# Mutating a minibinder against a Halomonas DUF2383 protein

The target is a DUF2383 domain-containing protein from Halomonas: MNDIAPLTLLAQDRLTLASGLESRDLQRYRRLAQALAKRHADISRVVAGLGAECEQQLEALTEAAERMELTACVSRDEASAIPAVEAMGVDQALKEALDAADEASRLSRLLLDTNATPELETALLAFARHKQQECSQLRECLAVHVK

The starting minibinder: MSRRYFRRFRRSFGGFDNEELIRELREILREIADEMERLLEQIRAIYDEIREEGRPPNPEDARELEQLFKQFLEDLREYVEIFRELFRLERRSQ

Co-folded model of the target and the binder:
Amino acid sequence: MNDIAPLTLLAQDRLTLASGLESRDLQRYRRLAQALAKRHADISRVVAGLGAECEQQLEALTEAAERMELTACVSRDEASAIPAVEAMGVDQALKEALDAADEASRLSRLLLDTNATPELETALLAFARHKQQECSQLRECLAVHVK
Amino acid sequence: MSRRYFRRFRRSFGGFDNEELIRELREILREIADEMERLLEQIRAIYDEIREEGRPPNPEDARELEQLFKQFLEDLREYVEIFRELFRLERRSQ
Repeated sequence: MNDIAPLTLLAQDRLTLASGLESRDLQRYRRLAQALAKRHADISRVVAGLGAECEQQLEALTEAAERMELTACVSRDEASAIPAVEAMGVDQALKEALDAADEASRLSRLLLDTNATPELETALLAFARHKQQECSQLRECLAVHVK
Repeated sequence: MSRRYFRRFRRSFGGFDNEELIRELREILREIADEMERLLEQIRAIYDEIREEGRPPNPEDARELEQLFKQFLEDLREYVEIFRELFRLERRSQ
């Protein structure tokens, strides 16, 4: 079972997971930015910025996938305009976003540290760096809002 | 469906609603991530040993590394499968 197929599957799995995590977080940030726009405009702007960064990472992953002819593995969540309805408070919503980003940061490090596909290296490094930055920014939002 | 998810699901099968299933899948994902991290630490330990001794890997090192990487790849595949199912469930409205 140690033939060329395992290397191809690894690239497919890495693209599927990285893009899936970014797509999930992008949707979450878009919903949060909408929900926070009126009462917490400063936090809403930060979260919208995080969403824009997720879009940039998805584009970079797509470009890497195109070079490898694996674009079918990139998740592009095309969920039809799901209304952002939040029943939880700002603290809980930010904490859940941080938990998700922390999971993604953990996985991004695993994907990067075990990567054997040179075509993915730059995109995976950027992805891991961005997830770490997202966690830091969300922690700052939580710290400021607690007051 | 992955064999780890299938085994967990079989043991707890019967009466799961979506919220319980989502919680179970998240726990399985956490367990797989923990195992992947342990596998990486074992791999690094073998490379550190070889480097410290100043020797090339012997056949026993090669077999152990191959087995650890195989387990890591299986775990990664399983993580992806469960993540896709979790993502699908979380997108559904109640």

All structures and binding effects here are computed, not measured.

## p.Glu37Tyr/p.Arg44Lys/p.Leu73Met/p.Tyr79Phe

The binder's Glu37 and Arg44 form salt bridges with target Arg106 and Asp113. Its Leu73 touches target Leu10, and its Tyr79 hydrogen-bonds to target Glu103. True or false: this mutant would outperform the starting design.

False: predicted binding is far weaker, with no reliable pose. Losing Glu37's charge and Tyr79's hydroxyl may both contribute.

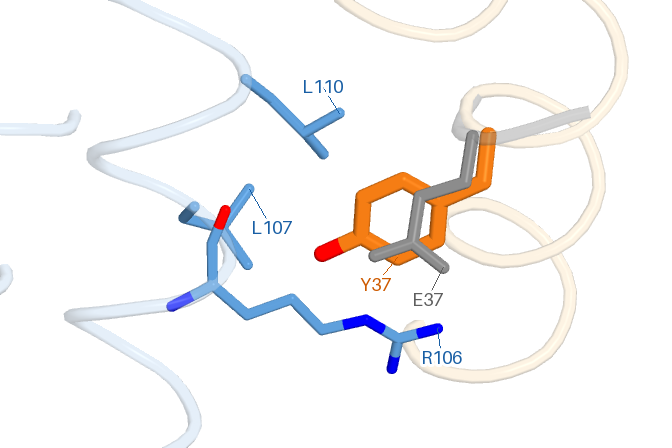
p.Glu37Tyr beside target Arg106 and Leu110, with the old side chain gray, the new one orange and target residues blue. Only one of the repeated predictions is pictured each time, with dashes for its possible hydrogen bonds; only those that persist from model to model count as bonds in the text.

## p.Asp34Ser/p.Glu37Gly

Both binder carboxylates pair with target Arg106. Would replacing them disrupt binding?

Yes, severely, in a prediction that settles on no clear pose. Neither replacement can balance the arginine's charge, and glycine may also destabilize the helix.

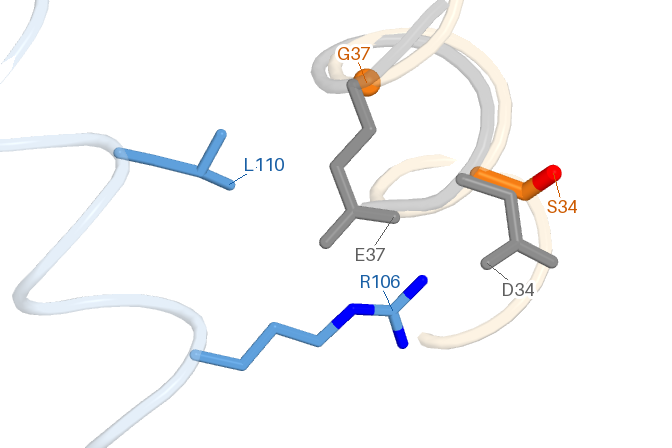
p.Asp34Ser/p.Glu37Gly with target Arg106 and Leu110.

## p.Ala33Gly/p.Glu66Asp

Binder Ala33 grazes target Arg106 and Leu110, while binder Glu66 has no steady partner. How would binding shift?

It would likely weaken sharply, and no dependable pose emerges. Such slight contacts hardly explain this, though both replacements favor helices less.

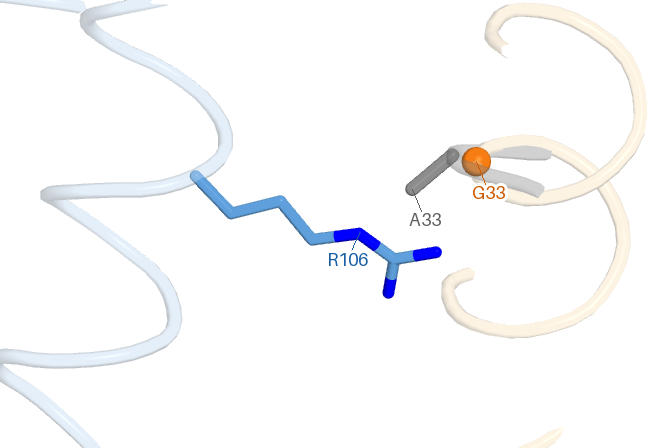
p.Ala33Gly near target Arg106.

## p.Arg26Lys/p.Val80Ile

Binder Arg26 has no lasting target contact, and binder Val80 rests on target Asp13, Thr16 and Leu17. In the model, do these mutations tighten or loosen the complex?

They tighten it, making this mutant the running best. Lys26 stays clear, while Ile80 touches target Asp13 and Leu17. Binder Phe83 trades target Leu17 for Arg24, and binder Arg91 loses its salt bridge to target Asp77. Isoleucine may fill the space better, but neither mutation is tested alone.

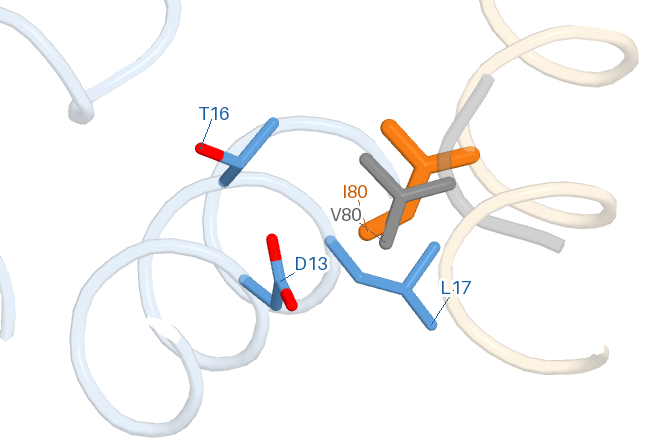
p.Val80Ile with target Asp13, Thr16 and Leu17.

## p.Arg77Lys/p.Tyr79Arg/p.Arg84Asp/p.Phe87Tyr

Binder Arg77 pairs with target Asp13, and binder Tyr79 lies against target Leu17 and Leu107. The binder's Arg84 brushes target Thr16, and its Phe87 meets target Arg24 and Gln27. Does this combination reduce binding?

Yes, predicted binding falls steeply and the pose becomes uncertain. Placing a charge among leucines at binder position 79 is one plausible cause.

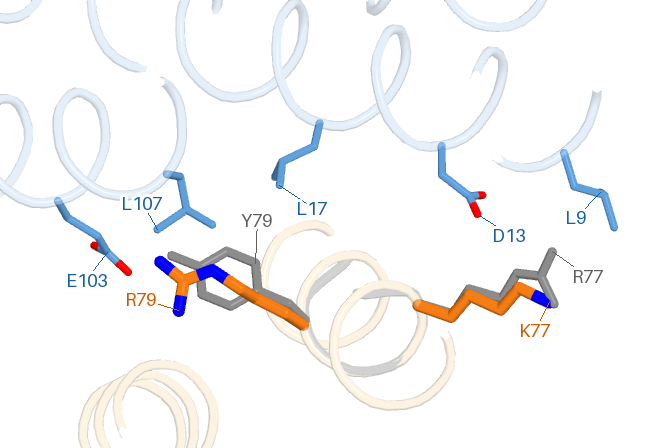
p.Arg77Lys/p.Tyr79Arg with target Asp13, Leu17 and Leu107.

## p.Arg44His/p.Leu73Ile/p.Tyr79Arg/p.Arg84Trp

The binder's Arg44, Leu73, Tyr79 and Arg84 touch target Asp113, Leu10, Leu107 and, faintly, Thr16, respectively. True or false: this mutant would beat the running best.

False: it is predicted to fall far behind, without a trustworthy pose. Arg79 is again a suspect, and the shorter, mostly neutral histidine probably cannot preserve the salt bridge to target Asp113.

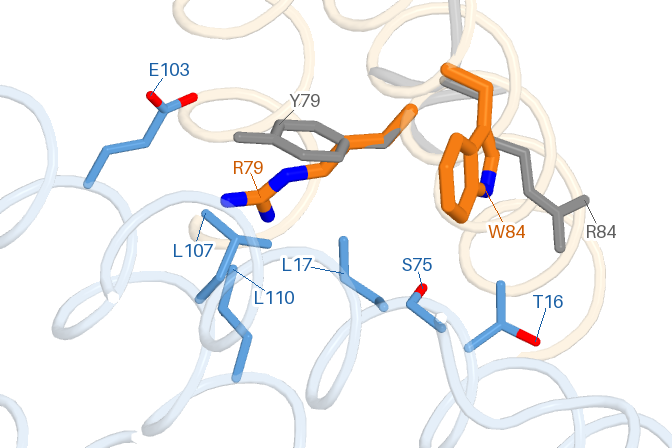
p.Tyr79Arg/p.Arg84Trp with target Thr16, Leu17 and Leu107.

## p.Arg77Ser

Binder Arg77 leans on target Leu9 and forms a salt bridge with target Asp13. Would p.Arg77Ser disrupt binding?

Yes, badly, according to the model. The binder shifts, leaving Ser77 skimming target Leu110, and its Glu37, Leu40 and Arg44 lose contacts with target Leu110, Thr114 and Asp113. The arginine seems to hold the whole interface in register.

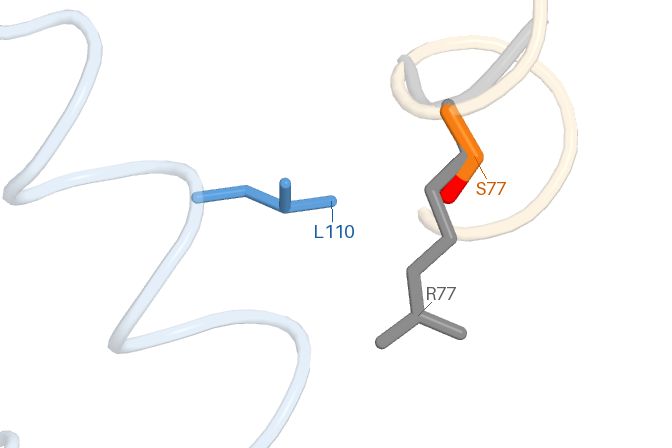
p.Arg77Ser with target Leu110.

## p.Phe83Tyr

Binder Phe83 sits over target Gly20, Leu21 and Arg24. How would binding respond to p.Phe83Tyr?

It would likely weaken greatly, with no convincing pose. Glycine leaves room for a flat ring to lie close to the target helix, and an added hydroxyl may be too bulky or polar for that spot.

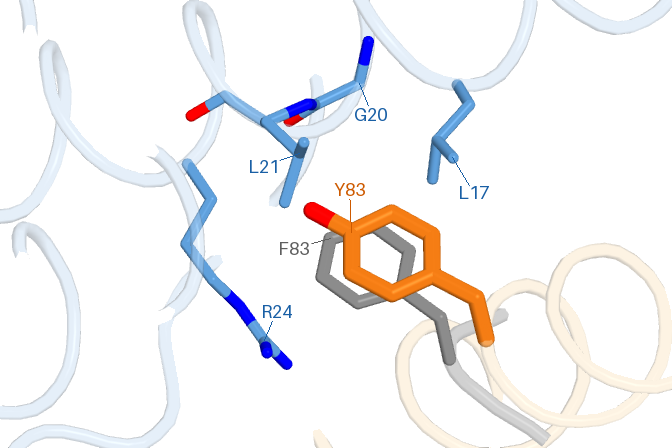
p.Phe83Tyr with target Gly20, Leu21 and Arg24.

## p.Glu37Thr/p.Gln94Glu

Binder Glu37 contacts target Arg106 and Leu110, while the binder's terminal Gln94 grazes target Ile82 and Ala84. Is the modelled complex tighter or looser with these mutations?

Much looser, and its arrangement is unresolved. Threonine lacks glutamate's reach and charge, so the lost salt bridge is a likely contributor.

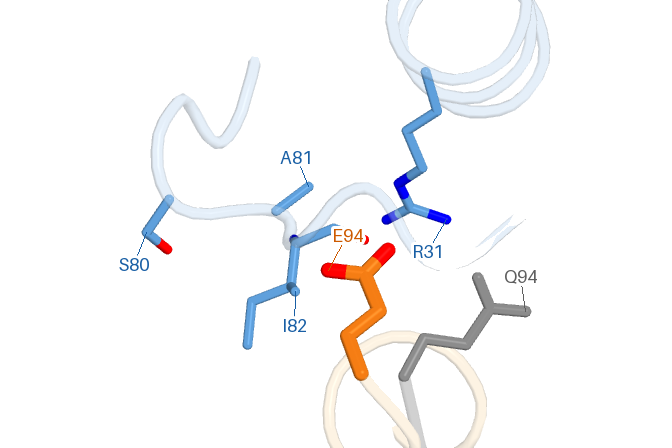
p.Gln94Glu near target Ala81 and Ile82.

## p.Arg77Thr

The running best still has Arg77 against target Leu9 and Asp13. Does p.Arg77Thr reduce binding?

Yes, predicted binding drops. The binder docks differently, with Thr77 only brushing target Leu110. Like serine, threonine is short and neutral, suggesting that this position needs length and positive charge.

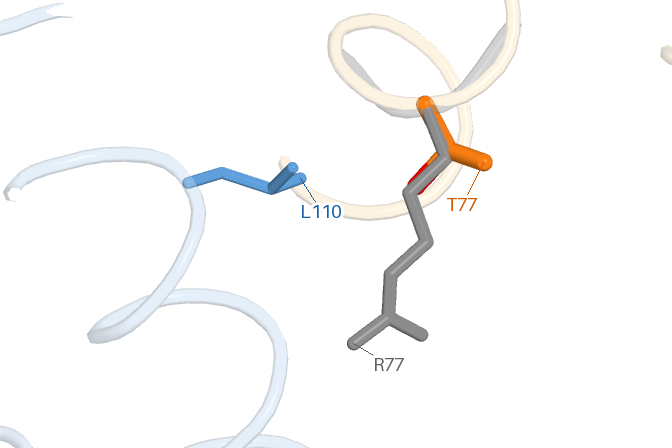
p.Arg77Thr with target Leu110.

## p.Leu73Gln

Binder Leu73 rests against target Leu10. True or false: p.Leu73Gln would outperform the running best.

True, by prediction, and it becomes the running best. Gln73 keeps the leucine contact and adds a hydrogen bond to target Asp13. Its carbon stem and polar tip appear to suit this border between oily and charged surface.

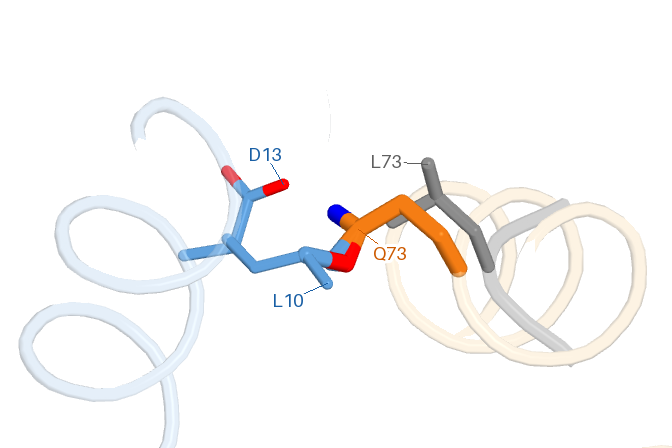
p.Leu73Gln with target Leu10 and Asp13.

## p.Phe83Leu/p.Phe87Ile

Binder Phe83 now covers target Leu17, Gly20, Leu21 and Arg24, and binder Phe87 meets target Gln27. Would replacing both rings disrupt binding?

Yes, heavily, in the model. The pose moves: Leu83 merely grazes target Ile4, Ile87 has no stable partner, and binder Phe72 leaves target Leu110. Hydrophobicity alone seems insufficient without the broad aromatic faces.

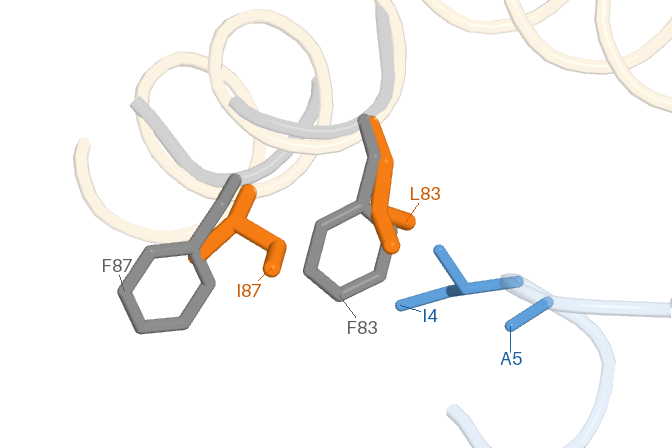
p.Phe83Leu/p.Phe87Ile with target Ile4 and Ala5.

## p.Arg91Asn

Binder Arg91 only skims target Ala79 and Ala81. How would binding shift with p.Arg91Asn?

Probably very little, so the running best stays. Asn91 skims the same loop residues, suggesting that this edge position contributes little.

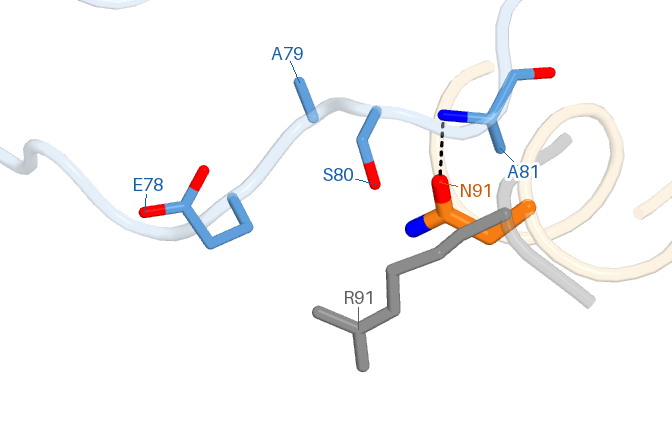
p.Arg91Asn with target Ala79 and Ala81.

## p.Leu29Val/p.Leu76Trp/p.Tyr79Phe/p.Phe87Tyr

Binder Leu29 grazes target Glu103, to which binder Tyr79 hydrogen-bonds. The binder's Leu76 nestles against target Asp13 and Leu111, and its Phe87 touches target Gln27. Do these mutations tighten or loosen the computed complex?

They loosen it drastically, leaving no credible pose. Tryptophan may overcrowd the center of the interface, although the other mutations could share the blame.

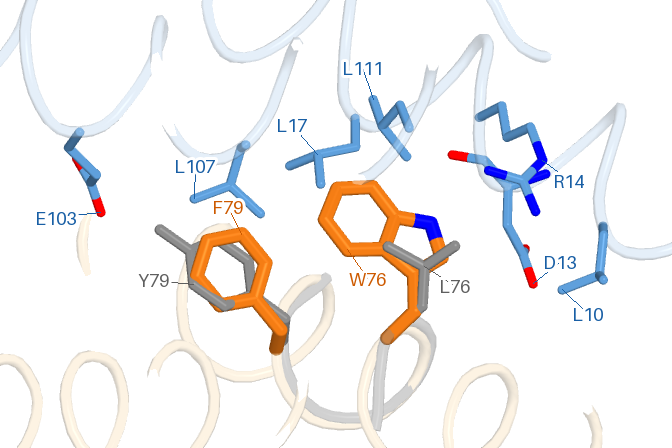
p.Leu76Trp/p.Tyr79Phe with target Asp13, Glu103 and Leu111.

## p.Ala33Ile/p.Ile43Met/p.Lys70Asn/p.Gln94Ala

Binder Ala33 touches target Arg106, and binder Gln94 brushes target Ile82. The binder's Ile43 and Lys70 have no steady target contacts. Does this combination reduce binding?

No, predicted binding increases, and this becomes the running best. Ile33 spans target Glu103, Arg106 and Leu107. Ala94 meets target Ala81, Asn70 grazes target Asp3 and Ile4, and Met43 stays clear.

Elsewhere, binder Phe69 gains target Leu10, binder Gln73 hydrogen-bonds to target Arg14, and binder Glu37 loses packing against target Arg106 while keeping the salt bridge. Isoleucine's wider coverage may help, but its share cannot be separated out.

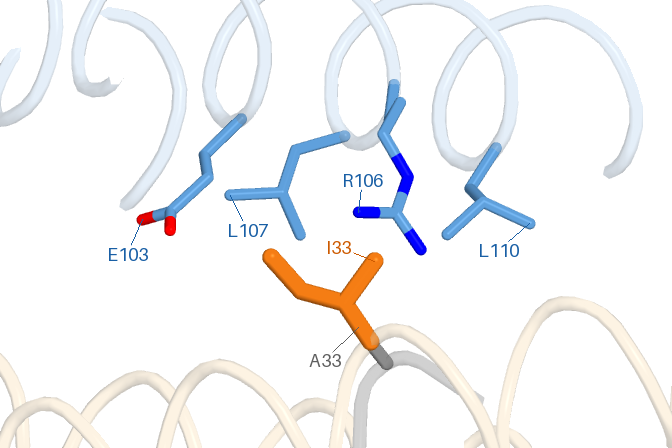
p.Ala33Ile with target Glu103, Arg106 and Leu107.

## p.Gln73Met

Binder Gln73 touches target Leu10 and hydrogen-bonds to target Arg14. True or false: p.Gln73Met would surpass the running best.

False, it is predicted to underperform. Met73 keeps the leucine contact but loses the hydrogen bond. Glutamine has now beaten both leucine and methionine, which points to its polar tip.

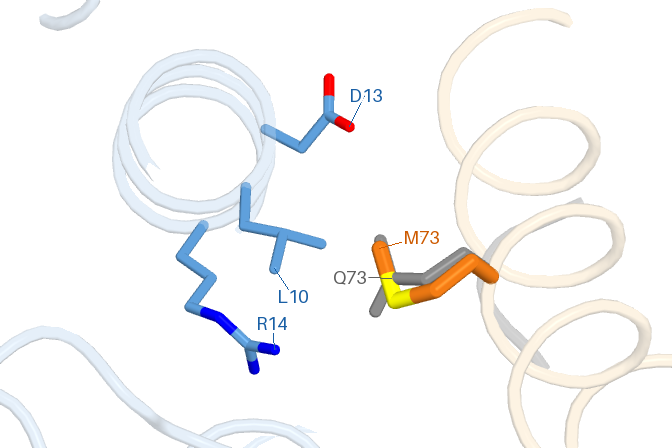
p.Gln73Met with target Leu10, Asp13 and Arg14.

## p.Glu60Ala/p.Glu66Ala/p.Arg84Gln/p.Arg91Ala

Binder Glu60 has no steady partner, and binder Glu66 sits near the like-charged target Asp3. The binder's Arg84 grazes target Thr16, and its Arg91 again pairs with target Asp77. Would removing these charges disrupt binding?

No, predicted binding looks undisturbed, and the running best stays. Ala60 and Ala66 make no lasting contact, while Gln84 and Ala91 brush target Thr16 and Ala81. These charges may matter little, or relieving the repulsion may offset the lost salt bridge.

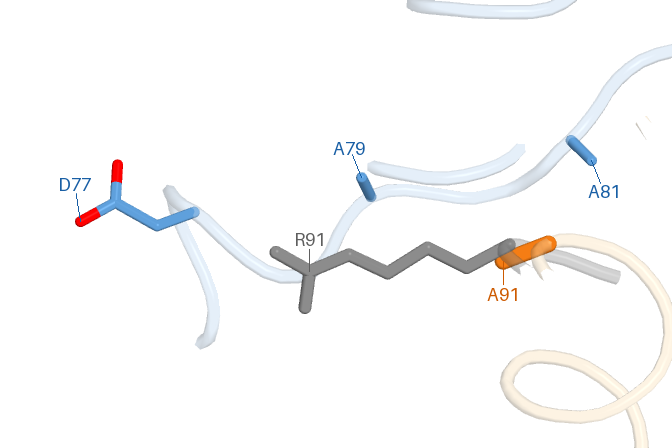
p.Arg91Ala with target Asp77, Ala79 and Ala81.

## p.Glu37Gln/p.Glu66Asn/p.Tyr79Leu/p.Phe83Gln

Binder Glu37 pairs with target Arg106, and binder Glu66 lies near target Asp3. The binder's Tyr79 covers target Leu17 and Leu107, and its Phe83 covers target Gly20, Leu21 and Arg24. How would binding shift?

It would likely weaken dramatically. In a different pose, Gln37 and Asn66 make backbone hydrogen bonds with target Thr8 and Arg24, while Leu79 and Gln83 lose steady contact. Removing the rings and salt bridge together probably leaves too little anchoring.

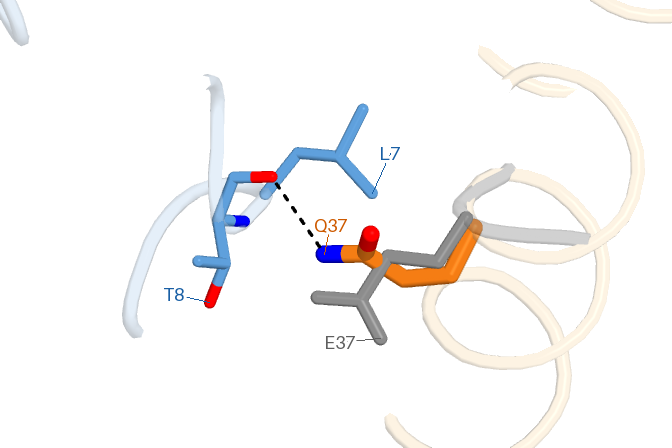
p.Glu37Gln with target Leu7 and Thr8.

## What this target wants

The overall best carries p.Arg26Lys/p.Ala33Ile/p.Ile43Met/p.Lys70Asn/p.Leu73Gln/p.Val80Ile/p.Gln94Ala. It has a confidently modelled interface and is predicted to bind far better than the start.

Its sequence: MSRRYFRRFRRSFGGFDNEELIRELKEILREIIDEMERLLEQMRAIYDEIREEGRPPNPEDARELEQLFNQFQEDLREYIEIFRELFRLERRSA

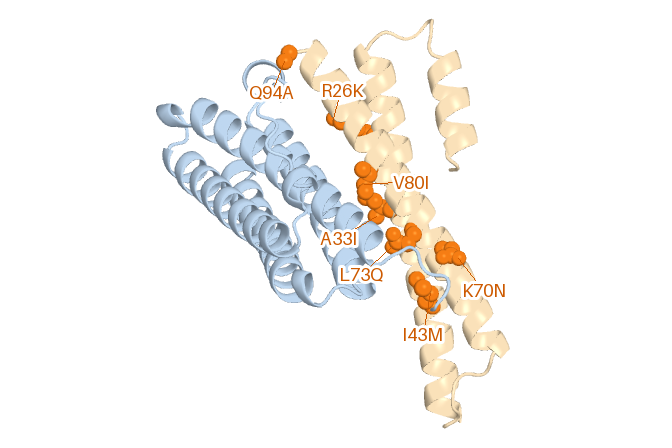
The final complex, with the target pale blue, the binder pale orange and side chains that differ from the start as orange spheres.

The predictions favor a hydrophobic center across the binder's second and third helices. Its Ile33, Met36, Leu40, Phe69, Phe72, Leu76, Tyr79 and Ile80 cover a target surface rich in leucines: Leu10, Leu17, Leu107, Leu110 and Leu111. Binder Phe83 lays its ring over target Gly20.

Around that center, they favor matched charges: binder Asp34 and Glu37 for target Arg106, binder Arg44 for target Asp113, and binder Arg77 for target Asp13. Binder position 73 prefers glutamine, which can both pack and hydrogen-bond, while position 91 tolerates change.

Single mutations argue most clearly against short, neutral residues at binder position 77, tyrosine at 83 and methionine at 73. Replacing binder Glu37 or Tyr79, enlarging Leu76 or putting glycine into the second helix also looks unfavorable, though that evidence comes only from combined mutations.